# An antibody Fv against a bacterial DUF433 protein

The surface this binder covers is mostly helical, mixing nonpolar and aromatic side chains with acidic and basic ones. It belongs to a bacterial DUF433 domain-containing protein, and the sequence shown may be just one domain.

Target sequence: MPAVQTGYEHISLDDRKVPIIAGTTMKVVELVQEKIAYGWSAEELHFQHPSLTLGQIYSALAYYADHHDEFDGKIEKVMESVDAMRRSAGPSPLLQRLKAKGLL

Starting Fv: VH: QVQLVESGAEVKKPGSSVKVSCKASGGSIWIGLFSWVRQAPGQGPEWMGGIVLMRGVIKYAPKFQGRVTITADDFAGTVYMELSSLRSEDTAMYYCAKKKLFTIHYYFDVWGKGTTVTVSS VL: QSVLTQPPSVSAAPGQKVTISCSGSSSNIGLNGVSWYQQLPGTAPKLLIYDNNKRASGIPDRFSGSKSGTSATLGITGLQTGDEADYYCGTKDNSHTFSMVFGGGTKLTVL

Numbering runs sequentially along each chain and follows no antibody convention. All structures here are computed models, and every binding outcome is a prediction drawn from them, with nothing measured. Each candidate is built on and compared with the baseline, the best design so far.

## 1. V52Y/I104Q

What happens when heavy-chain V52Y/I104Q changes both CDR-H2 and CDR-H3?

The candidate scores below the baseline. Val52 originally rests on the target's Ala37, and Ile104 on its Tyr64 and His68, but the candidate cannot be placed reliably. Tyrosine may crowd the first site, or polar glutamine may suit the second poorly.

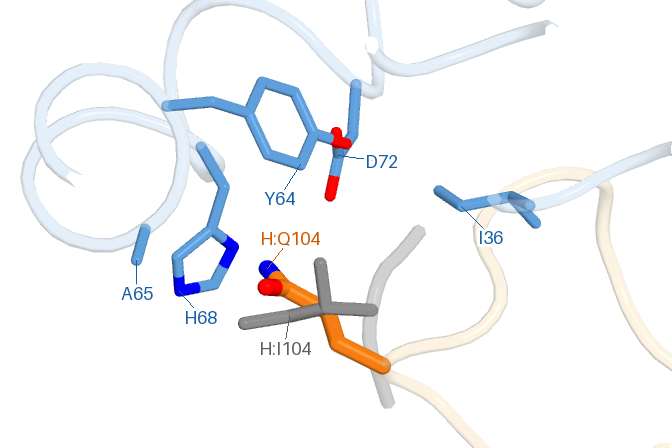
Heavy-chain I104Q is laid onto the earlier pose near Tyr64, Ala65 and His68, with the old side chain gray, the new one orange and target residues blue. The close-ups each come from a single predicted structure, whose polar contacts are dashed; some don't hold up in repeat predictions, and the text doesn't count them.

## 2. K59R

How does heavy-chain K59R, which keeps a positive charge in CDR-H2, fare?

It scores about level with the baseline and is not kept. Lys59 only grazes the target's Tyr38, and arginine makes no lasting contact, so this position probably contributes little here.

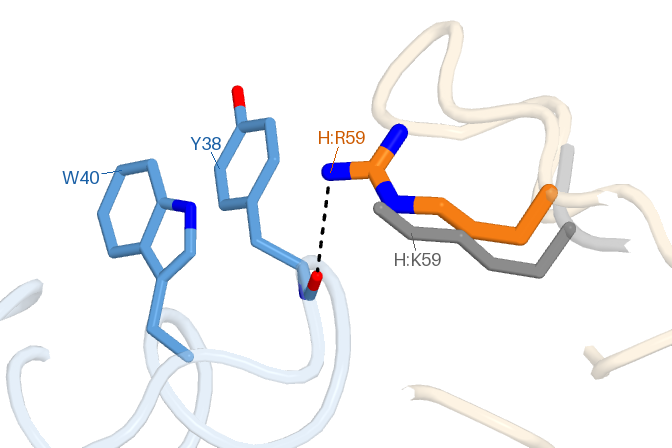
Heavy-chain K59R is shown with the target's Tyr38 and Trp40.

## 3. G27K/K100H

What comes of heavy-chain G27K/K100H, in CDR-H1 and CDR-H3?

This pair scores far below the baseline. Gly27 sits at the fringe of the target's Arg87, while Lys100 forms a salt bridge with its Glu76. The candidate's pose is uncertain. Lysine could repel Arg87, and histidine, shorter and mostly uncharged, is a weak substitute beside a glutamate.

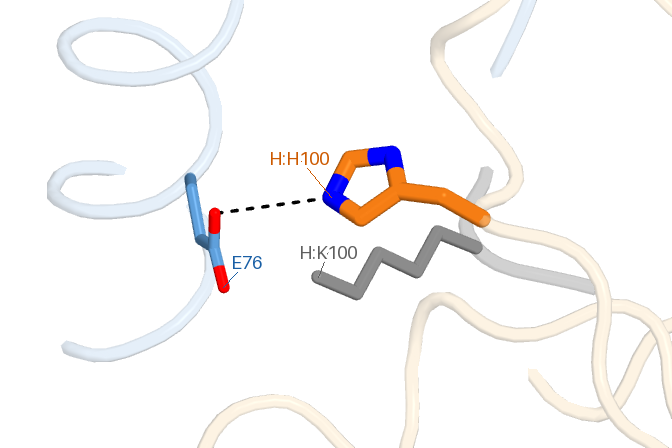
Heavy-chain K100H appears beside the target's Glu76.

## 4. T103S

What does removing a methyl group from CDR-H3 through heavy-chain T103S do?

The candidate scores above the baseline and takes its place. Thr103 hydrogen-bonds to the target's Asp72, whereas serine only brushes Asp72 and Tyr64. The gains lie elsewhere: heavy-chain Leu101 and Phe102 now reach the target's Ile36, and heavy-chain Met54 reaches its Met79. The smaller side chain may let the loop settle into closer nonpolar packing.

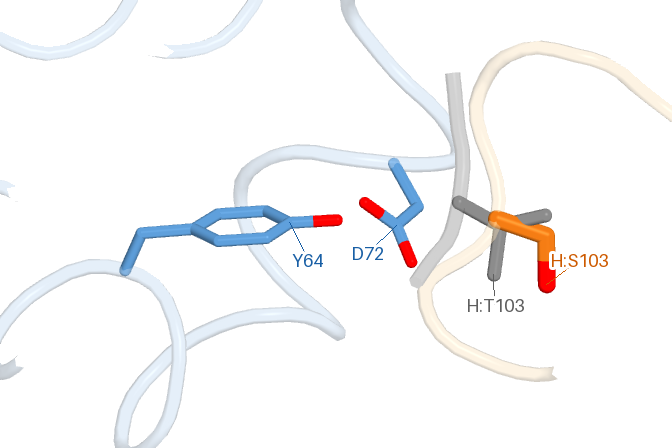
Heavy-chain T103S is shown with the target's Tyr64 and Asp72.

## 5. K100N/F102S

How does CDR-H3 respond to two small polar residues, heavy-chain K100N/F102S?

The result scores far below the baseline. Lys100 lies against the target's Glu76, and Phe102 spans its Gln33, Ile36, Ile75 and Met79. No dependable pose emerges after the change. Asparagine lacks the charge and serine the nonpolar bulk, so either could be responsible.

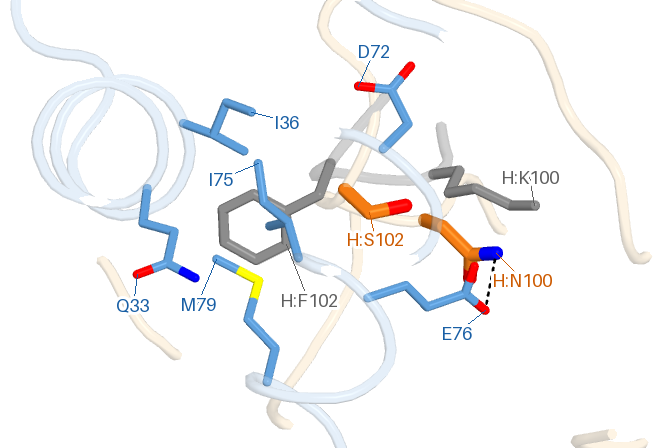
Heavy-chain F102S and K100N are drawn with the target's Gln33, Ile36, Ile75, Glu76 and Met79.

## 6. V57F/F102M

What if heavy-chain V57F/F102M adds a ring to CDR-H2 and removes one from CDR-H3?

This candidate scores far below the baseline. Val57 normally leans on the target's Tyr38, and Phe102 covers the patch around Ile36 and Met79; their replacements have no trustworthy placement. Flexible methionine may fit less well than a flat ring, or Phe57 may be too large.

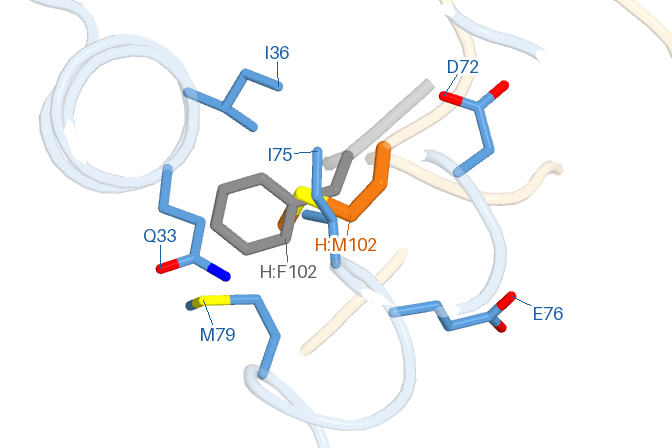
Heavy-chain F102M is shown near the target's Gln33, Ile36, Ile75 and Met79.

## 7. I58T/I104A

Where does heavy-chain I58T/I104A, which shrinks two isoleucines, land?

It scores below the baseline. Position 58 in CDR-H2 makes no stable target contact either way. Ile104 covers the target's Tyr64, Ala65 and His68, whereas alanine retains only His68 and the backbone hydrogen bond to Asp72. Contacts with the target's Ala37 and Gly39 also drop away. Reduced packing is a plausible cause, although Thr58 could act indirectly.

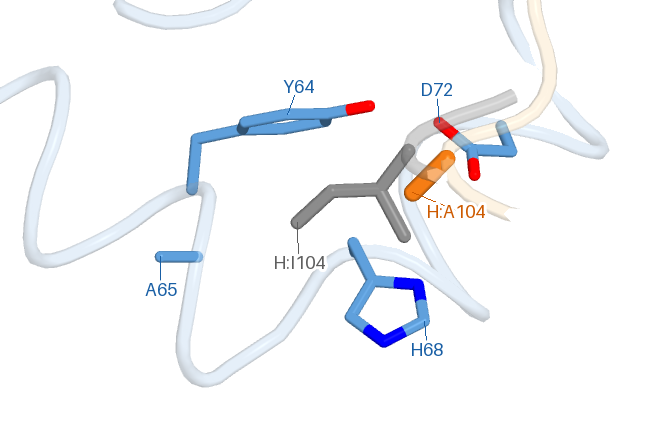
Heavy-chain I104A faces the target's Tyr64, Ala65, His68 and Asp72.

## 8. I104A/T97S

And when heavy-chain I104A is paired with light-chain T97S, in CDR-L3?

The pair scores below the baseline. Light-chain Thr97 touches the target's Gly39, and heavy-chain Ile104 its Tyr64, Ala65 and His68. Both replacements remove nonpolar surface, which may matter, but the pose is too doubtful to show what survives.

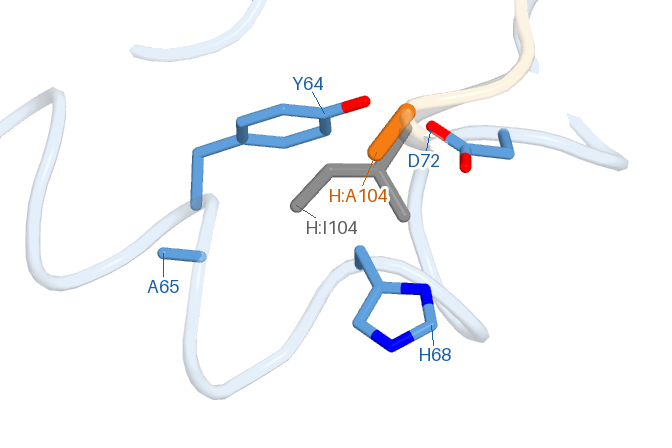
Heavy-chain I104A is overlaid on the earlier pose beside the target's Tyr64, Ala65 and His68.

## 9. S103T/I104A

What follows from heavy-chain S103T/I104A, which combines the original threonine with alanine?

The candidate scores below the baseline. Like serine, Thr103 only skims the target's Asp72. Ala104 keeps His68 but loses Tyr64, Ala65 and the backbone hydrogen bond. CDR-H2 sheds some packing too, although light-chain Lys54 gains a salt bridge to the target's Asp69. Alanine at 104 has now fallen short with three different partners, suggesting that the site needs bulk.

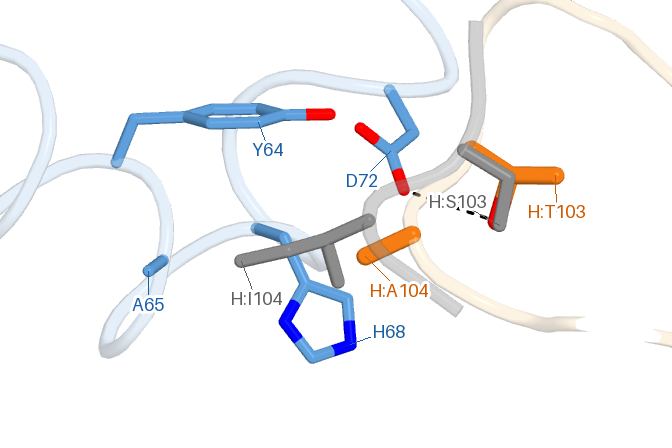
Heavy-chain I104A and S103T are shown with the target's Tyr64, Ala65, His68 and Asp72.

## 10. R55S/K100W

What is the effect of removing two positive charges with heavy-chain R55S/K100W?

The design scores far below the baseline. Arg55 in CDR-H2 stretches across the target's Ala37 and Tyr38, and Lys100 meets its Glu76. The new complex cannot be modeled with confidence. Serine is probably too short to cover the same ground, and tryptophan offers the glutamate no counter-charge.

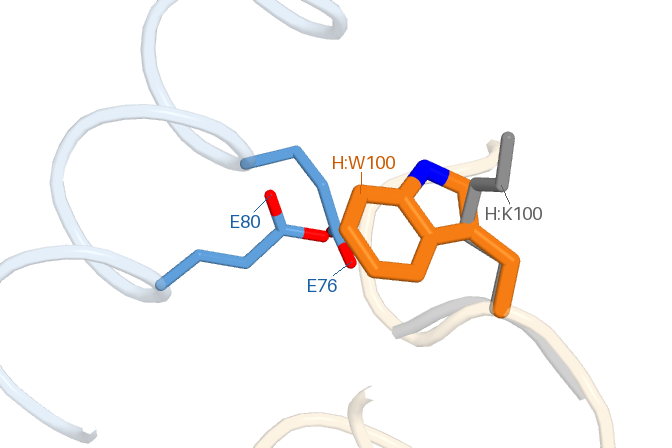
Heavy-chain K100W is superimposed on the earlier pose near the target's Glu76 and Glu80.

## 11. K59R/I104F

How does heavy-chain K59R/I104F compare?

It scores above the baseline, and both replacements are carried forward. Phe104 keeps isoleucine's contacts with the target's Tyr64, Ala65 and His68, along with the backbone hydrogen bond to Asp72. Arg59 just reaches the target's Tyr38, which lysine here does not, and light-chain Thr97 gains a hydrogen bond to the target's Gly39 backbone. Since K59R alone made little difference earlier, a ring fitting against the tyrosine and histidine is the likelier explanation, though I104F is not tested alone.

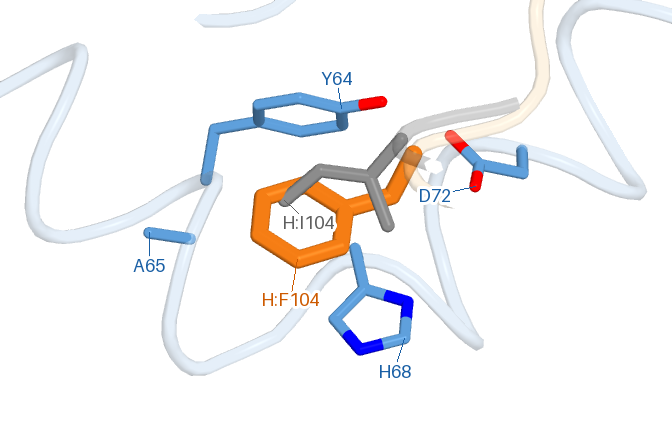
Heavy-chain I104F is drawn with the target's Tyr64, Ala65, His68 and Asp72.

## 12. V52I/R55K

What do two chemically similar substitutes in CDR-H2, heavy-chain V52I/R55K, produce?

Together they score far below the baseline. Val52 is now in only faint contact with the target's Ala37, while Arg55 lies along Ala37 and Tyr38. The candidate finds no convincing pose. Isoleucine adds bulk and lysine lacks arginine's flat guanidinium group, either of which might disturb the fit.

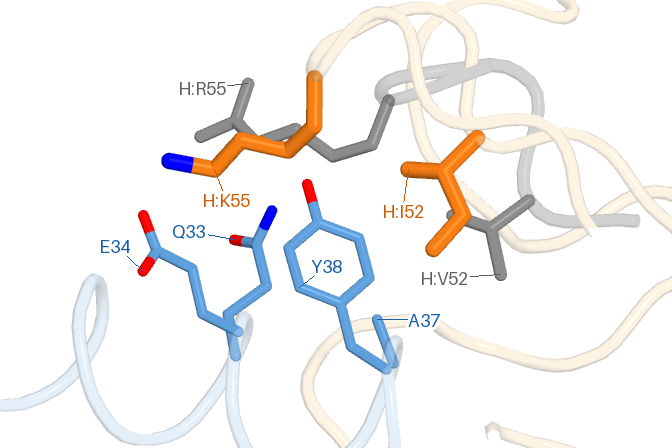
Heavy-chain R55K and V52I appear near the target's Gln33, Ala37 and Tyr38.

## 13. V52I

What does heavy-chain V52I do by itself?

It scores far below the baseline. Isoleucine loses even valine's faint contact with the target's Ala37. Heavy-chain Leu101 also leaves Ala37, and light-chain Thr97 and Phe98 lose interactions with the target's Gly39, while light-chain Lys54 gains a salt bridge to Asp69. One extra carbon appears to shift the binder, so the previous result need not be due to R55K.

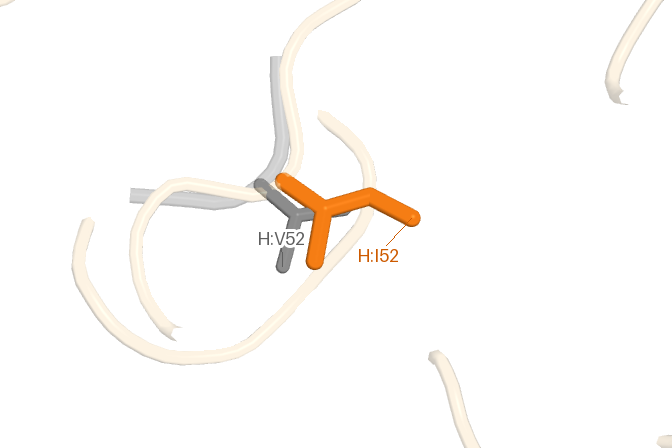
Heavy-chain V52I is shown with the old binder laid onto the new pose and no target residue close enough to draw.

## 14. G32S/V52I

What happens when that isoleucine has a CDR-H1 partner, in heavy-chain G32S/V52I?

The combination scores above the baseline and replaces it. Ile52 now sits against the target's Ala37, and heavy-chain framework residue Phe75 gains contact with its Arg86, though some interactions with Asp83, Ala37 and Gly39 disappear elsewhere. Adding G32S thus reverses the effect of V52I, yet neither glycine nor serine at 32 holds a target contact. The contacts do not explain this rescue; serine may restrict the loop in a way that accommodates isoleucine.

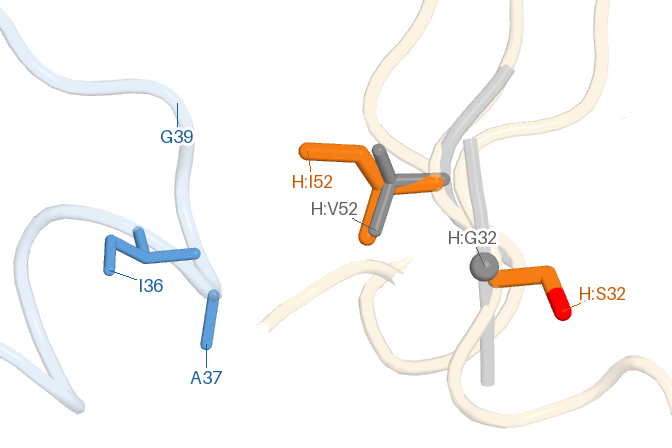
Heavy-chain V52I and G32S are shown with the target's Ile36, Ala37 and Gly39.

## 15. S28R/R55L

How does heavy-chain S28R/R55L, which adds an arginine to CDR-H1 and removes one from CDR-H2, perform?

The candidate scores far below the baseline. Arg28 still touches the target's Arg87 but loses serine's hydrogen bond to Asp83. Leu55 still covers the target's Ala37 and Tyr38 but cannot make arginine's hydrogen bond to the tyrosine. Heavy-chain Phe75 and Leu101 lose packing, while Lys100 gains some. The missing hydrogen bonds and the adjacent positive charges could all contribute.

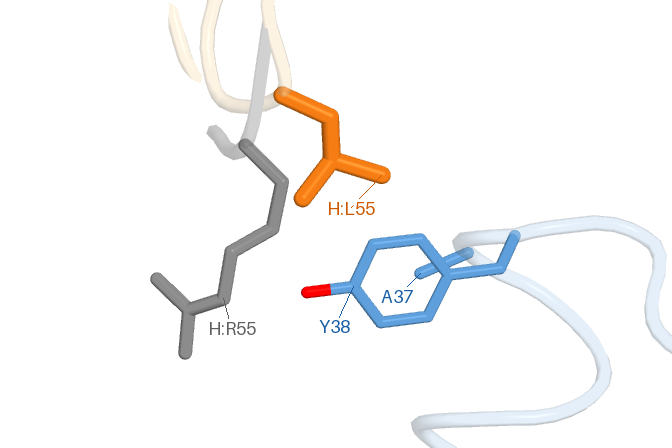
Heavy-chain R55L lies beside the target's Ala37 and Tyr38.

## What this target wants

The best design is candidate 14, carrying heavy-chain G32S/V52I/K59R/T103S/I104F. It scores far above the starting Fv, and its modeled interface is confident.

Final Fv: VH: QVQLVESGAEVKKPGSSVKVSCKASGGSIWISLFSWVRQAPGQGPEWMGGIILMRGVIRYAPKFQGRVTITADDFAGTVYMELSSLRSEDTAMYYCAKKKLFSFHYYFDVWGKGTTVTVSS VL: QSVLTQPPSVSAAPGQKVTISCSGSSSNIGLNGVSWYQQLPGTAPKLLIYDNNKRASGIPDRFSGSKSGTSATLGITGLQTGDEADYYCGTKDNSHTFSMVFGGGTKLTVL

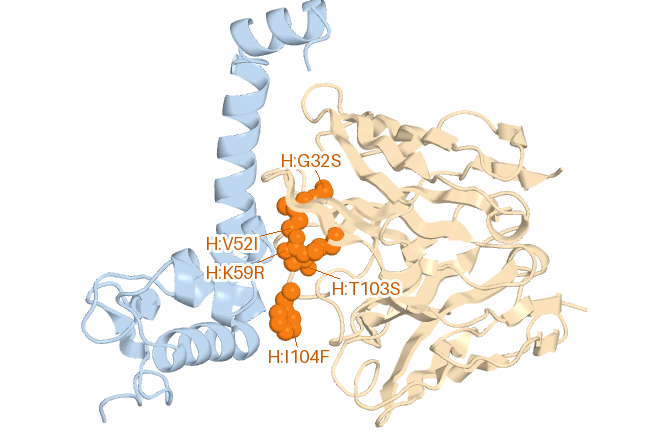
The whole final complex shows the target in pale blue, the binder in pale orange and the changed side chains as orange spheres.

The predictions favor an interface carried by the heavy chain. In CDR-H3, they favor Phe102 against the target's Ile36, Ile75 and Met79, a small serine at 103, and a large nonpolar residue, preferably phenylalanine, at 104 against Tyr64, Ala65 and His68. Heavy-chain Trp30 and Ile31, neither of them varied, add packing around the target's Met79.

Among polar contacts, the models favor keeping heavy-chain Lys100 opposite the target's Glu76, Arg55 hydrogen-bonded to Tyr38, and Ser28 hydrogen-bonded to Asp83. The heavy-chain framework also takes part, with Asp73 and Asp74 pairing with the target's Lys99 and Arg86.

The predictions disfavor alanine or glutamine at heavy-chain 104, and Ile52 without Ser32. Every candidate that alters heavy-chain Arg55, Lys100 or Phe102 scores far below its baseline, but each carries a second replacement, so the individual cost of losing those residues remains an inference.